Engineer: How does a small helical binder cover a surface where aromatic side chains sit among carboxylates and exposed backbone groups? Burying the rings tends to pay, while taking water from their polar neighbors has a cost. The target is the ribosomal silencing factor RsfS from Helicobacter.

Target sequence: MQNNRQEIIHFIQQLLEDKKGENIEIFDLKDTDYFVDYVMIATAFVDKHALALLDTLKKELKQKGESFFNIDDENPDWIVADLGDIIVHIFTENQRKKFNLEEFLSKIAMQQRLES

Starting minibinder: GYLKQFPDYLEIYEKALKDPSTYREKIKEAVSLFIKRHPKFSRMLIALANYLLSRQSDPASLKAIFRFILYVLKTILIRLDKKRRAREGKGNN

Computed backbone of the complex, before any changes:
């Protein structure tokens, strides 16, 4: 049972909302070919805000007993924070529009297996 | 490196990052075997890469896409390495 993972996802959503992260989307990909179970995507206003959102996640998730497998914050306009089964993407608005990763993930999440 | 019946993809990946010219043929062999044995991961990774590359072609965007695709690949390889060690770890070196 993965009820605790839904609680962690909700906690992450609340943290991001409290710190003014915007347009938070959550994808359940467990039954798909994607490599992780859940993806969350949020928008930050600017690079410094993206780093602040990440710092909040690091602090608060550590207190919940979670640890990160990896964090890519080399370019703060696209941060990737990986909890192992949950990946959180923090984009600036311009970078989010450029890549539109959520369209790819939506199609995977909605995919019907009518052909082989 | 030497490819086993169950290749150590993570080891080959890490060595190839450090010395691509030396590991060129081993990379080709490992990629061919990975595609054959893990077609769902291969198709997902190719589809993800093609999607992101279709969005942007400027050098900064290409660098960001490449970084993410390599991250996804490394994560998959770590998962496969854990499964391989779990199957081989009962008292064998």

Analyst: All structures and binding changes here are computational predictions rather than observations. The binder mainly uses its third and fourth helices, against target strands, loops and a helical stretch. Each design is compared with the parent, the best sequence up to that point.

Engineer: Binder Thr75, in helix 4, rests against target Phe35. What does T75S do?

Analyst: Predicted binding is essentially unchanged, so the parent stays. Serine still touches Phe35, suggesting that the threonine methyl group adds little.

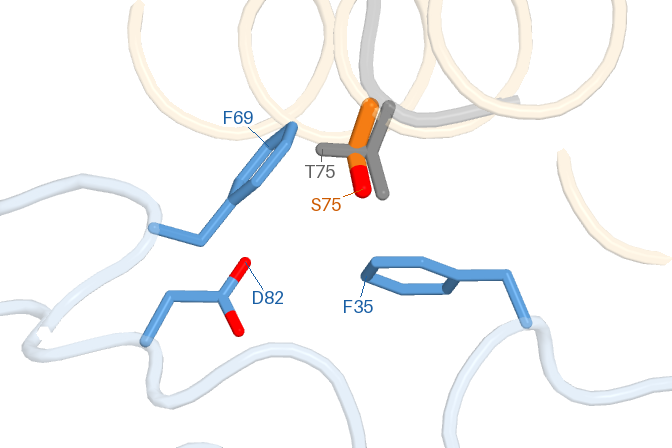
T75S, with the old side chain gray, the new one orange, and target Phe35, Phe69 and Asp82 blue. Here and below, any dashes link polar atoms that lie close in one sampled model; the text goes by what most predictions agree on, which may be fewer bonds.

Engineer: Arg55, in binder helix 3, hydrogen-bonds to the backbone of target Lys97 and Lys98 and touches Phe99. What about R55N?

Analyst: It is expected neither to help nor to hurt. Asparagine has no steady target contact, and binder Leu52 loses target Phe99, so those interactions seem dispensable in this parent.

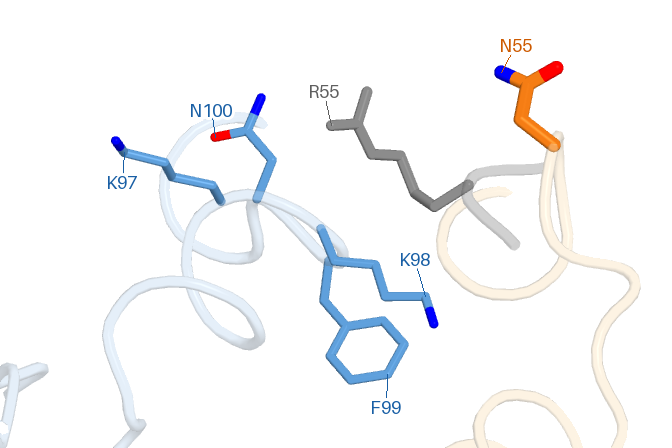
R55N beside target Lys97, Lys98, Phe99 and Asn100.

Engineer: L48F enlarges a helix 3 leucine that meets target Phe104. How does it fare?

Analyst: The calculation has no real preference. The ring keeps Phe104 and reaches target Tyr34 and Leu101, while contacts elsewhere come and go, possibly offsetting any benefit.

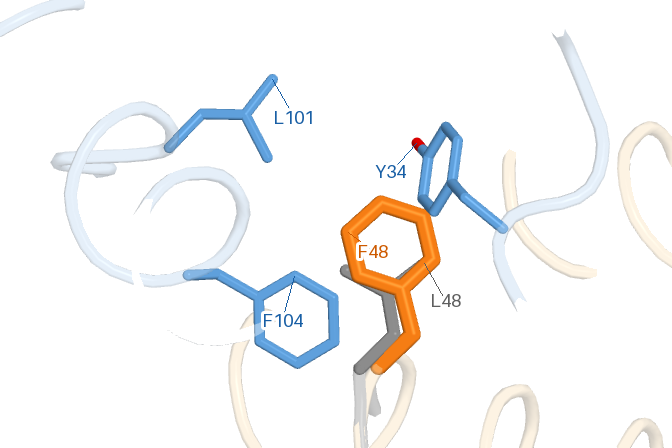
L48F with target Tyr34, Leu101 and Phe104.

Engineer: Binder Arg79, in helix 4, hydrogen-bonds to the backbone of target Phe35. What if R79E reverses its charge?

Analyst: Predicted binding stays about level. Glutamate cannot donate that bond and finds no stable partner, which suggests the bond contributes little.

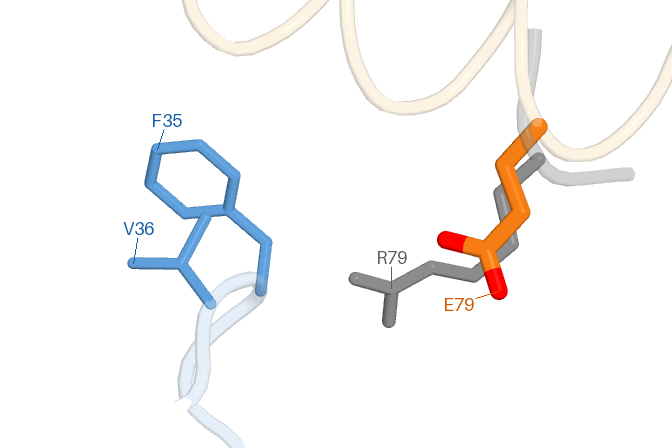
R79E near target Phe35 and Val36.

Engineer: And A64R, where a helix 4 alanine lies against target Trp78?

Analyst: It is expected to bind about as well as the parent. Arginine keeps the Trp78 contact, bonds to its backbone and forms a salt bridge with target Asp72. The cost of desolvating and ordering a long side chain may cancel those gains.

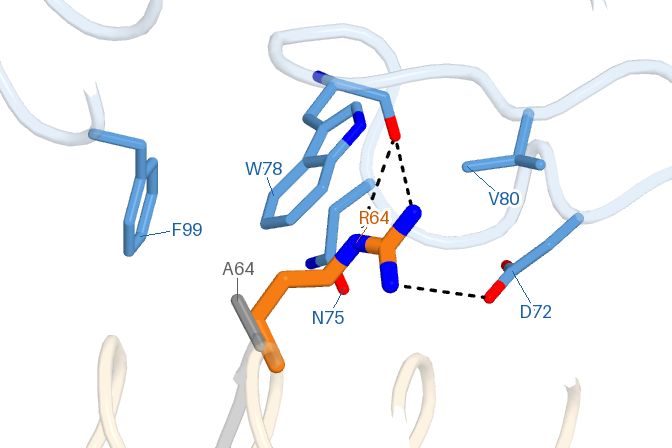
A64R among target Asp72, Asn75, Trp78, Val80 and Phe99.

Engineer: Next door, binder Ile65 touches target Phe99. What happens with I65F?

Analyst: There is no appreciable change in predicted binding. The new ring only grazes Phe99, and binder Ser61 loses contact with it, so useful aromatic stacking apparently does not develop.

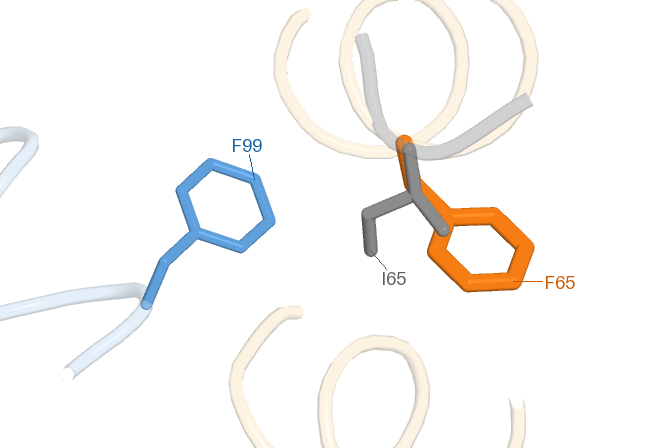
I65F beside target Phe99.

Engineer: R55Y puts a ring in place of the arginine that reaches target Lys97, Lys98 and Phe99. Does that matter?

Analyst: It is neither favored nor disfavored by the calculation. Like asparagine, tyrosine makes no lasting contact, and binder Leu52 again loses target Phe99. This parent appears to manage without the arginine.

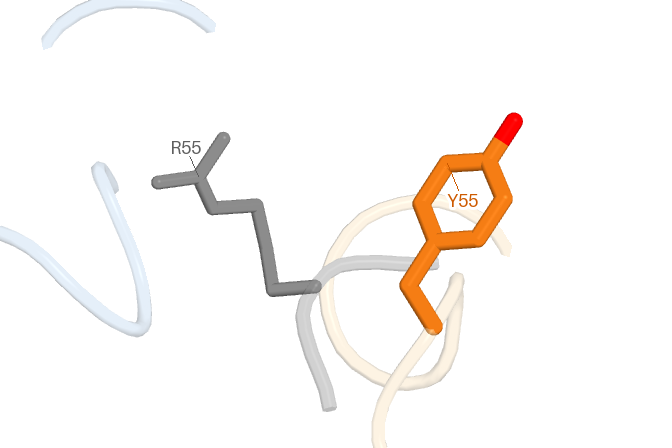
R55Y with the old binder laid onto the new pose and no target residue close enough to draw.

Engineer: Binder Tyr71, in helix 4, lies on target strand residues Asn70 and Asp82, hydrogen-bonding to the latter. What about Y71H?

Analyst: Predicted binding is much the same. Histidine touches and hydrogen-bonds to both residues, so one polar ring seems to stand in for another.

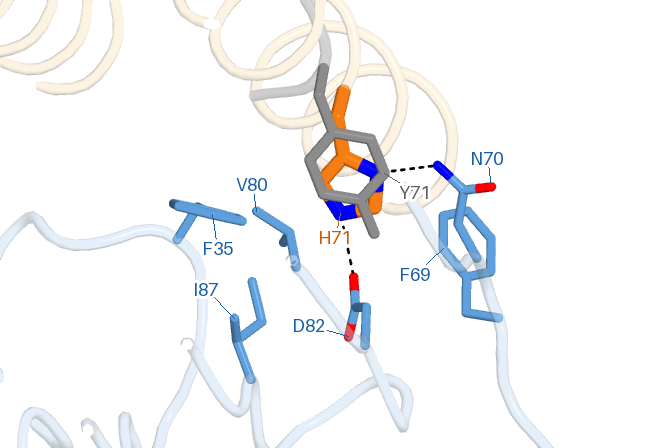
Y71H with target Phe35, Phe69, Asn70, Val80, Asp82 and Ile87.

Engineer: And Y71R, replacing that same ring over target Asn70 and Asp82?

Analyst: This is expected to be a comparable binder. Arginine turns to target Asp72 for a salt bridge, while binder Thr75 bonds to target Asp82. It looks like an even exchange of polar interactions.

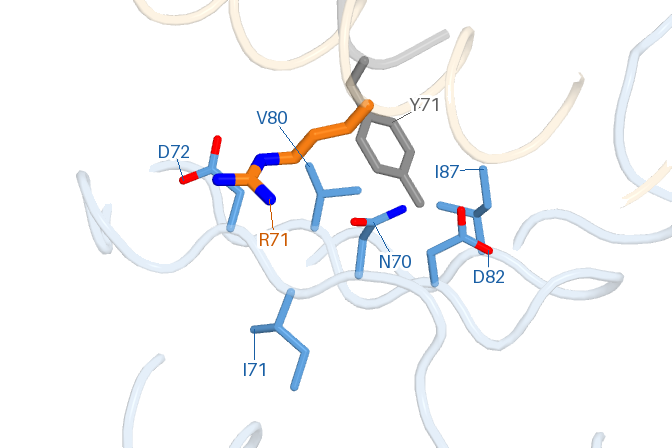
Y71R with target Asn70, Ile71, Asp72, Val80, Asp82 and Ile87.

Engineer: Binder Leu52, in helix 3, contacts target Phe99. How does L52M compare?

Analyst: Predicted binding holds roughly steady. The flexible methionine reaches target Trp78 as well as Phe99, but binder Ser61 loses its Phe99 contact, perhaps leaving little net gain.

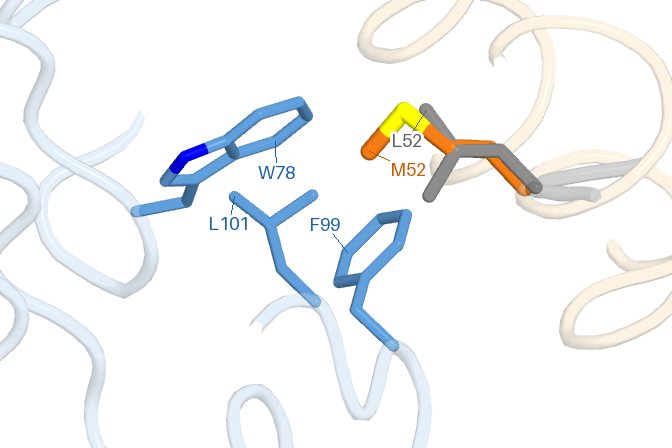
L52M near target Trp78, Phe99 and Leu101.

Engineer: A64T puts a branched side chain where alanine meets target Trp78. What follows?

Analyst: The calculation puts it about level with the parent. Threonine keeps that contact. With alanine, arginine and threonine all comparable, the position seems tolerant of size and polarity.

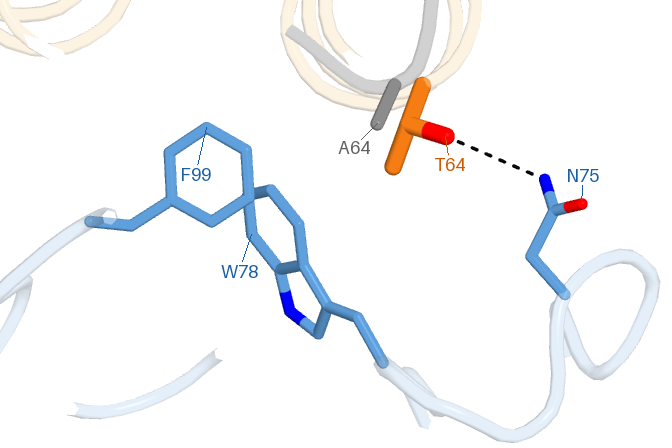
A64T beside target Asn75, Trp78 and Phe99.

Engineer: Binder Ala47, in helix 3, touches target Phe104. What does A47K do?

Analyst: It leaves predicted binding practically unchanged. Lysine still meets Phe104, plausibly through its hydrocarbon stem while the charge stays in water.

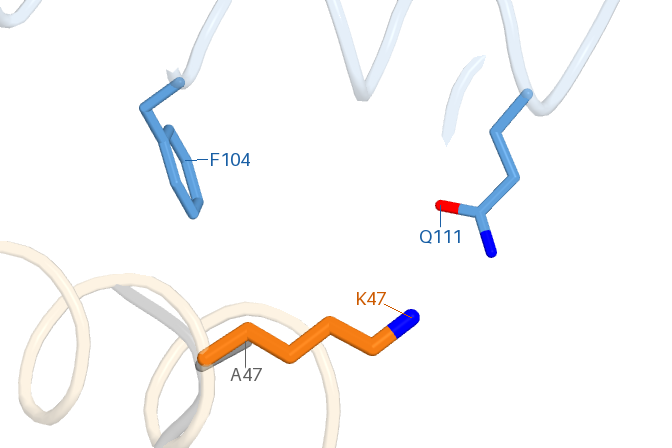
A47K with target Phe104 and Gln111.

Engineer: A turn along, binder Tyr51 contacts target Asn100 and Phe104 and bonds to the Asn100 backbone. What about Y51V?

Analyst: Similar binding is predicted, so the starting sequence is still the parent. Valine retains only Phe104, and binder Arg55 loses its links to target Lys98 and Phe99. The contacts do not explain why those losses are tolerated.

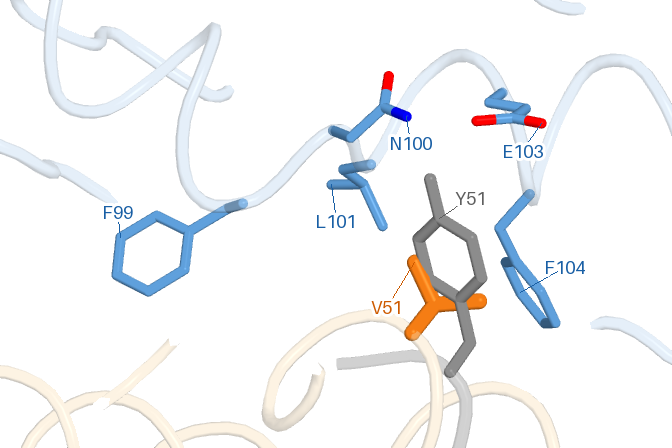
Y51V among target Phe99, Asn100, Leu101, Glu103 and Phe104.

Engineer: I65E places a carboxylate where isoleucine touches target Phe99. How does that fare?

Analyst: It is predicted to bind more tightly and becomes the parent. Glutamate still touches Phe99. Elsewhere, binder Arg43 gains a salt bridge to target Glu115, and binder Tyr71 gains contact with target Ile71 and a bond to the Asn70 backbone, while losing one to Asp82. Binder Lys40 and Leu52 lose target Asp33 and Phe99, respectively. The benefit may come from the binder settling differently, since the local contact does not explain it.

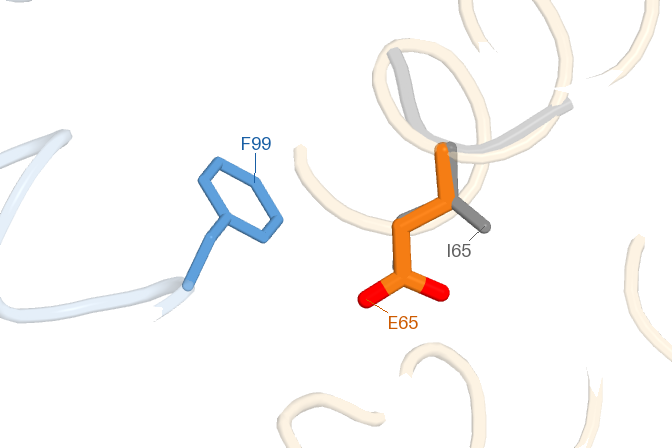
I65E beside target Phe99.

Engineer: In this parent, binder Arg55 bonds to the backbone of target Lys97, Lys98 and Phe99, and leans on Phe99. What does R55V do?

Analyst: Predicted binding is reduced. Valine merely brushes Lys98, and its side chain cannot make those bonds. Because asparagine and tyrosine are tolerated in the earlier parent, the arginine may matter more alongside Glu65, or the branched valine may suit this helix poorly.

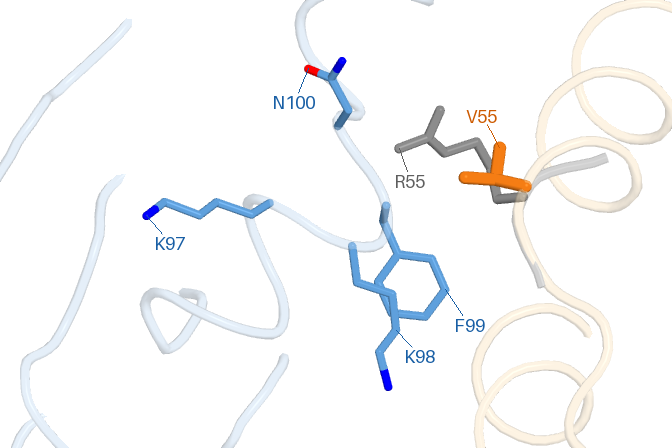
R55V with target Lys97, Lys98, Phe99 and Asn100.

Engineer: Binder Phe68, in helix 4, sits against target Trp78, Val80, His89 and Leu101. What about F68T?

Analyst: It is strongly disfavored by the calculation. No reliable bound arrangement emerges, so new contacts cannot be assigned. A small polar residue probably cannot cover this largely hydrophobic patch as the ring does.

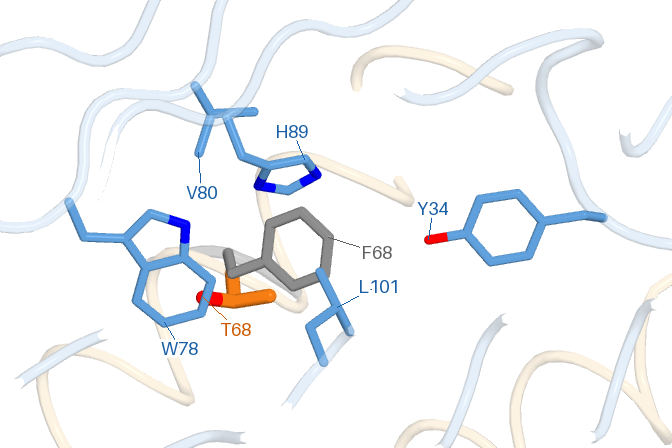
F68T laid onto the earlier design's pose, with target Tyr34, Trp78, Val80, His89 and Leu101.

Engineer: I76V trims a carbon from a helix 4 residue touching target Phe35. What is the effect?

Analyst: The design is expected to be a weaker binder. Valine still meets Phe35, but binder Arg43 loses target Glu115, and binder Tyr71 returns toward its starting contacts. The shorter side chain may fail to support the arrangement that accompanies Glu65.

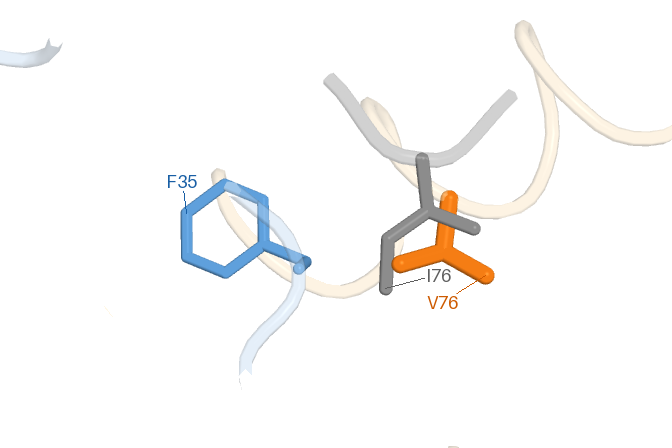
I76V beside target Phe35.

Engineer: Binder Val72, one turn earlier, also touches target Phe35. How does V72W compare?

Analyst: It is predicted to bind far more weakly, and the binder cannot be placed with confidence. The bulky indole likely does not fit between helix 4 and the target loop.

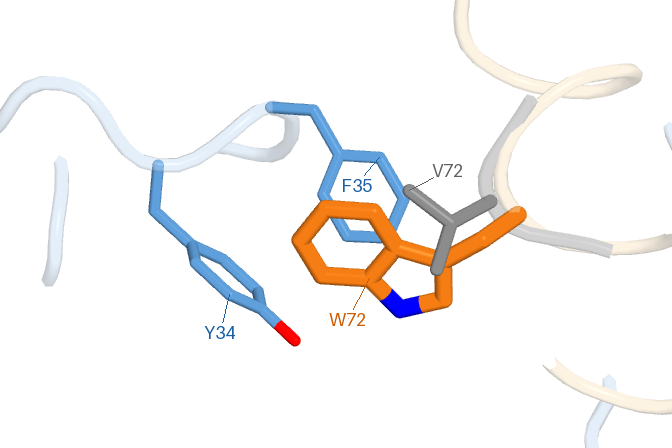
V72W laid onto the earlier design's pose, with target Tyr34 and Phe35.

Engineer: Binder Tyr71 now contacts target Asn70, Ile71, Asp72, Val80 and Asp82, with backbone hydrogen bonds to Asn70 and Asp82. What if Y71F removes its hydroxyl?

Analyst: Predicted binding is improved, and the substitution is carried forward. Phenylalanine gives up those bonds but keeps the neighbors and adds target Ala81 and Ile87. The ring may settle more snugly on the strands with no hydroxyl to accommodate. Histidine and arginine bring no such gain, although their parent differs.

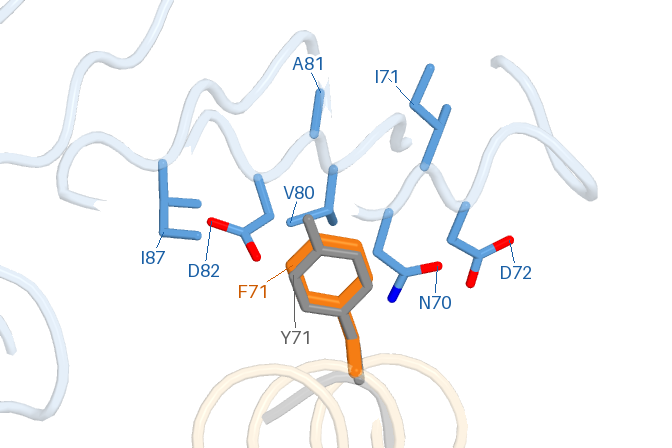
Y71F among target Asn70, Ile71, Asp72, Val80, Ala81, Asp82 and Ile87.

Engineer: Which design is best overall?

Analyst: I65E/Y71F is predicted to bind far more tightly than the start, with a confidently modelled interface.

Its sequence: GYLKQFPDYLEIYEKALKDPSTYREKIKEAVSLFIKRHPKFSRMLIALANYLLSRQSDPASLKAEFRFILFVLKTILIRLDKKRRAREGKGNN

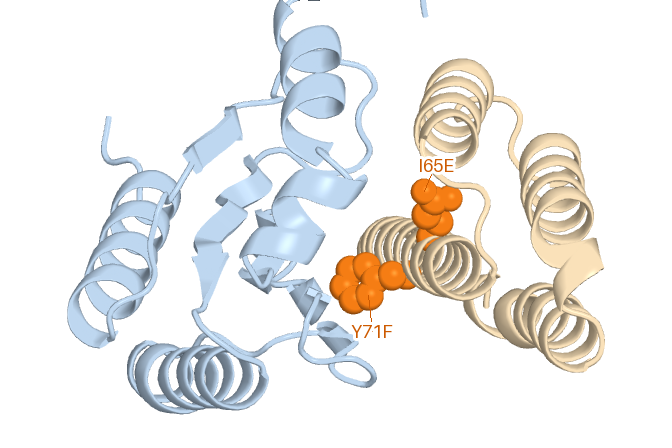
The final complex, with the target pale blue, the binder pale orange and the I65E/Y71F side chains as orange spheres.

Engineer: So what does this target want from a binder?

Analyst: The predictions favor a closely fitted hydrophobic face on binder helix 4. Phe68 supplies a large ring for the patch around target Trp78 and Val80, and binder Phe71 a nonpolar ring for the adjoining strand surface. Against target Phe35, they favor compact valine at binder position 72 and the fuller isoleucine at 76. Near target Phe99, they favor glutamate at 65, with binder Arg55 retained to reach the target backbone.

Binder positions 47, 48, 51, 52, 64, 75 and 79 tolerate the substitutions described, at least in the starting design, and an added salt bridge need not help. The changes to avoid are a small polar residue at 68, a bulky ring at 72 and, alongside Glu65, valine at 55 or 76.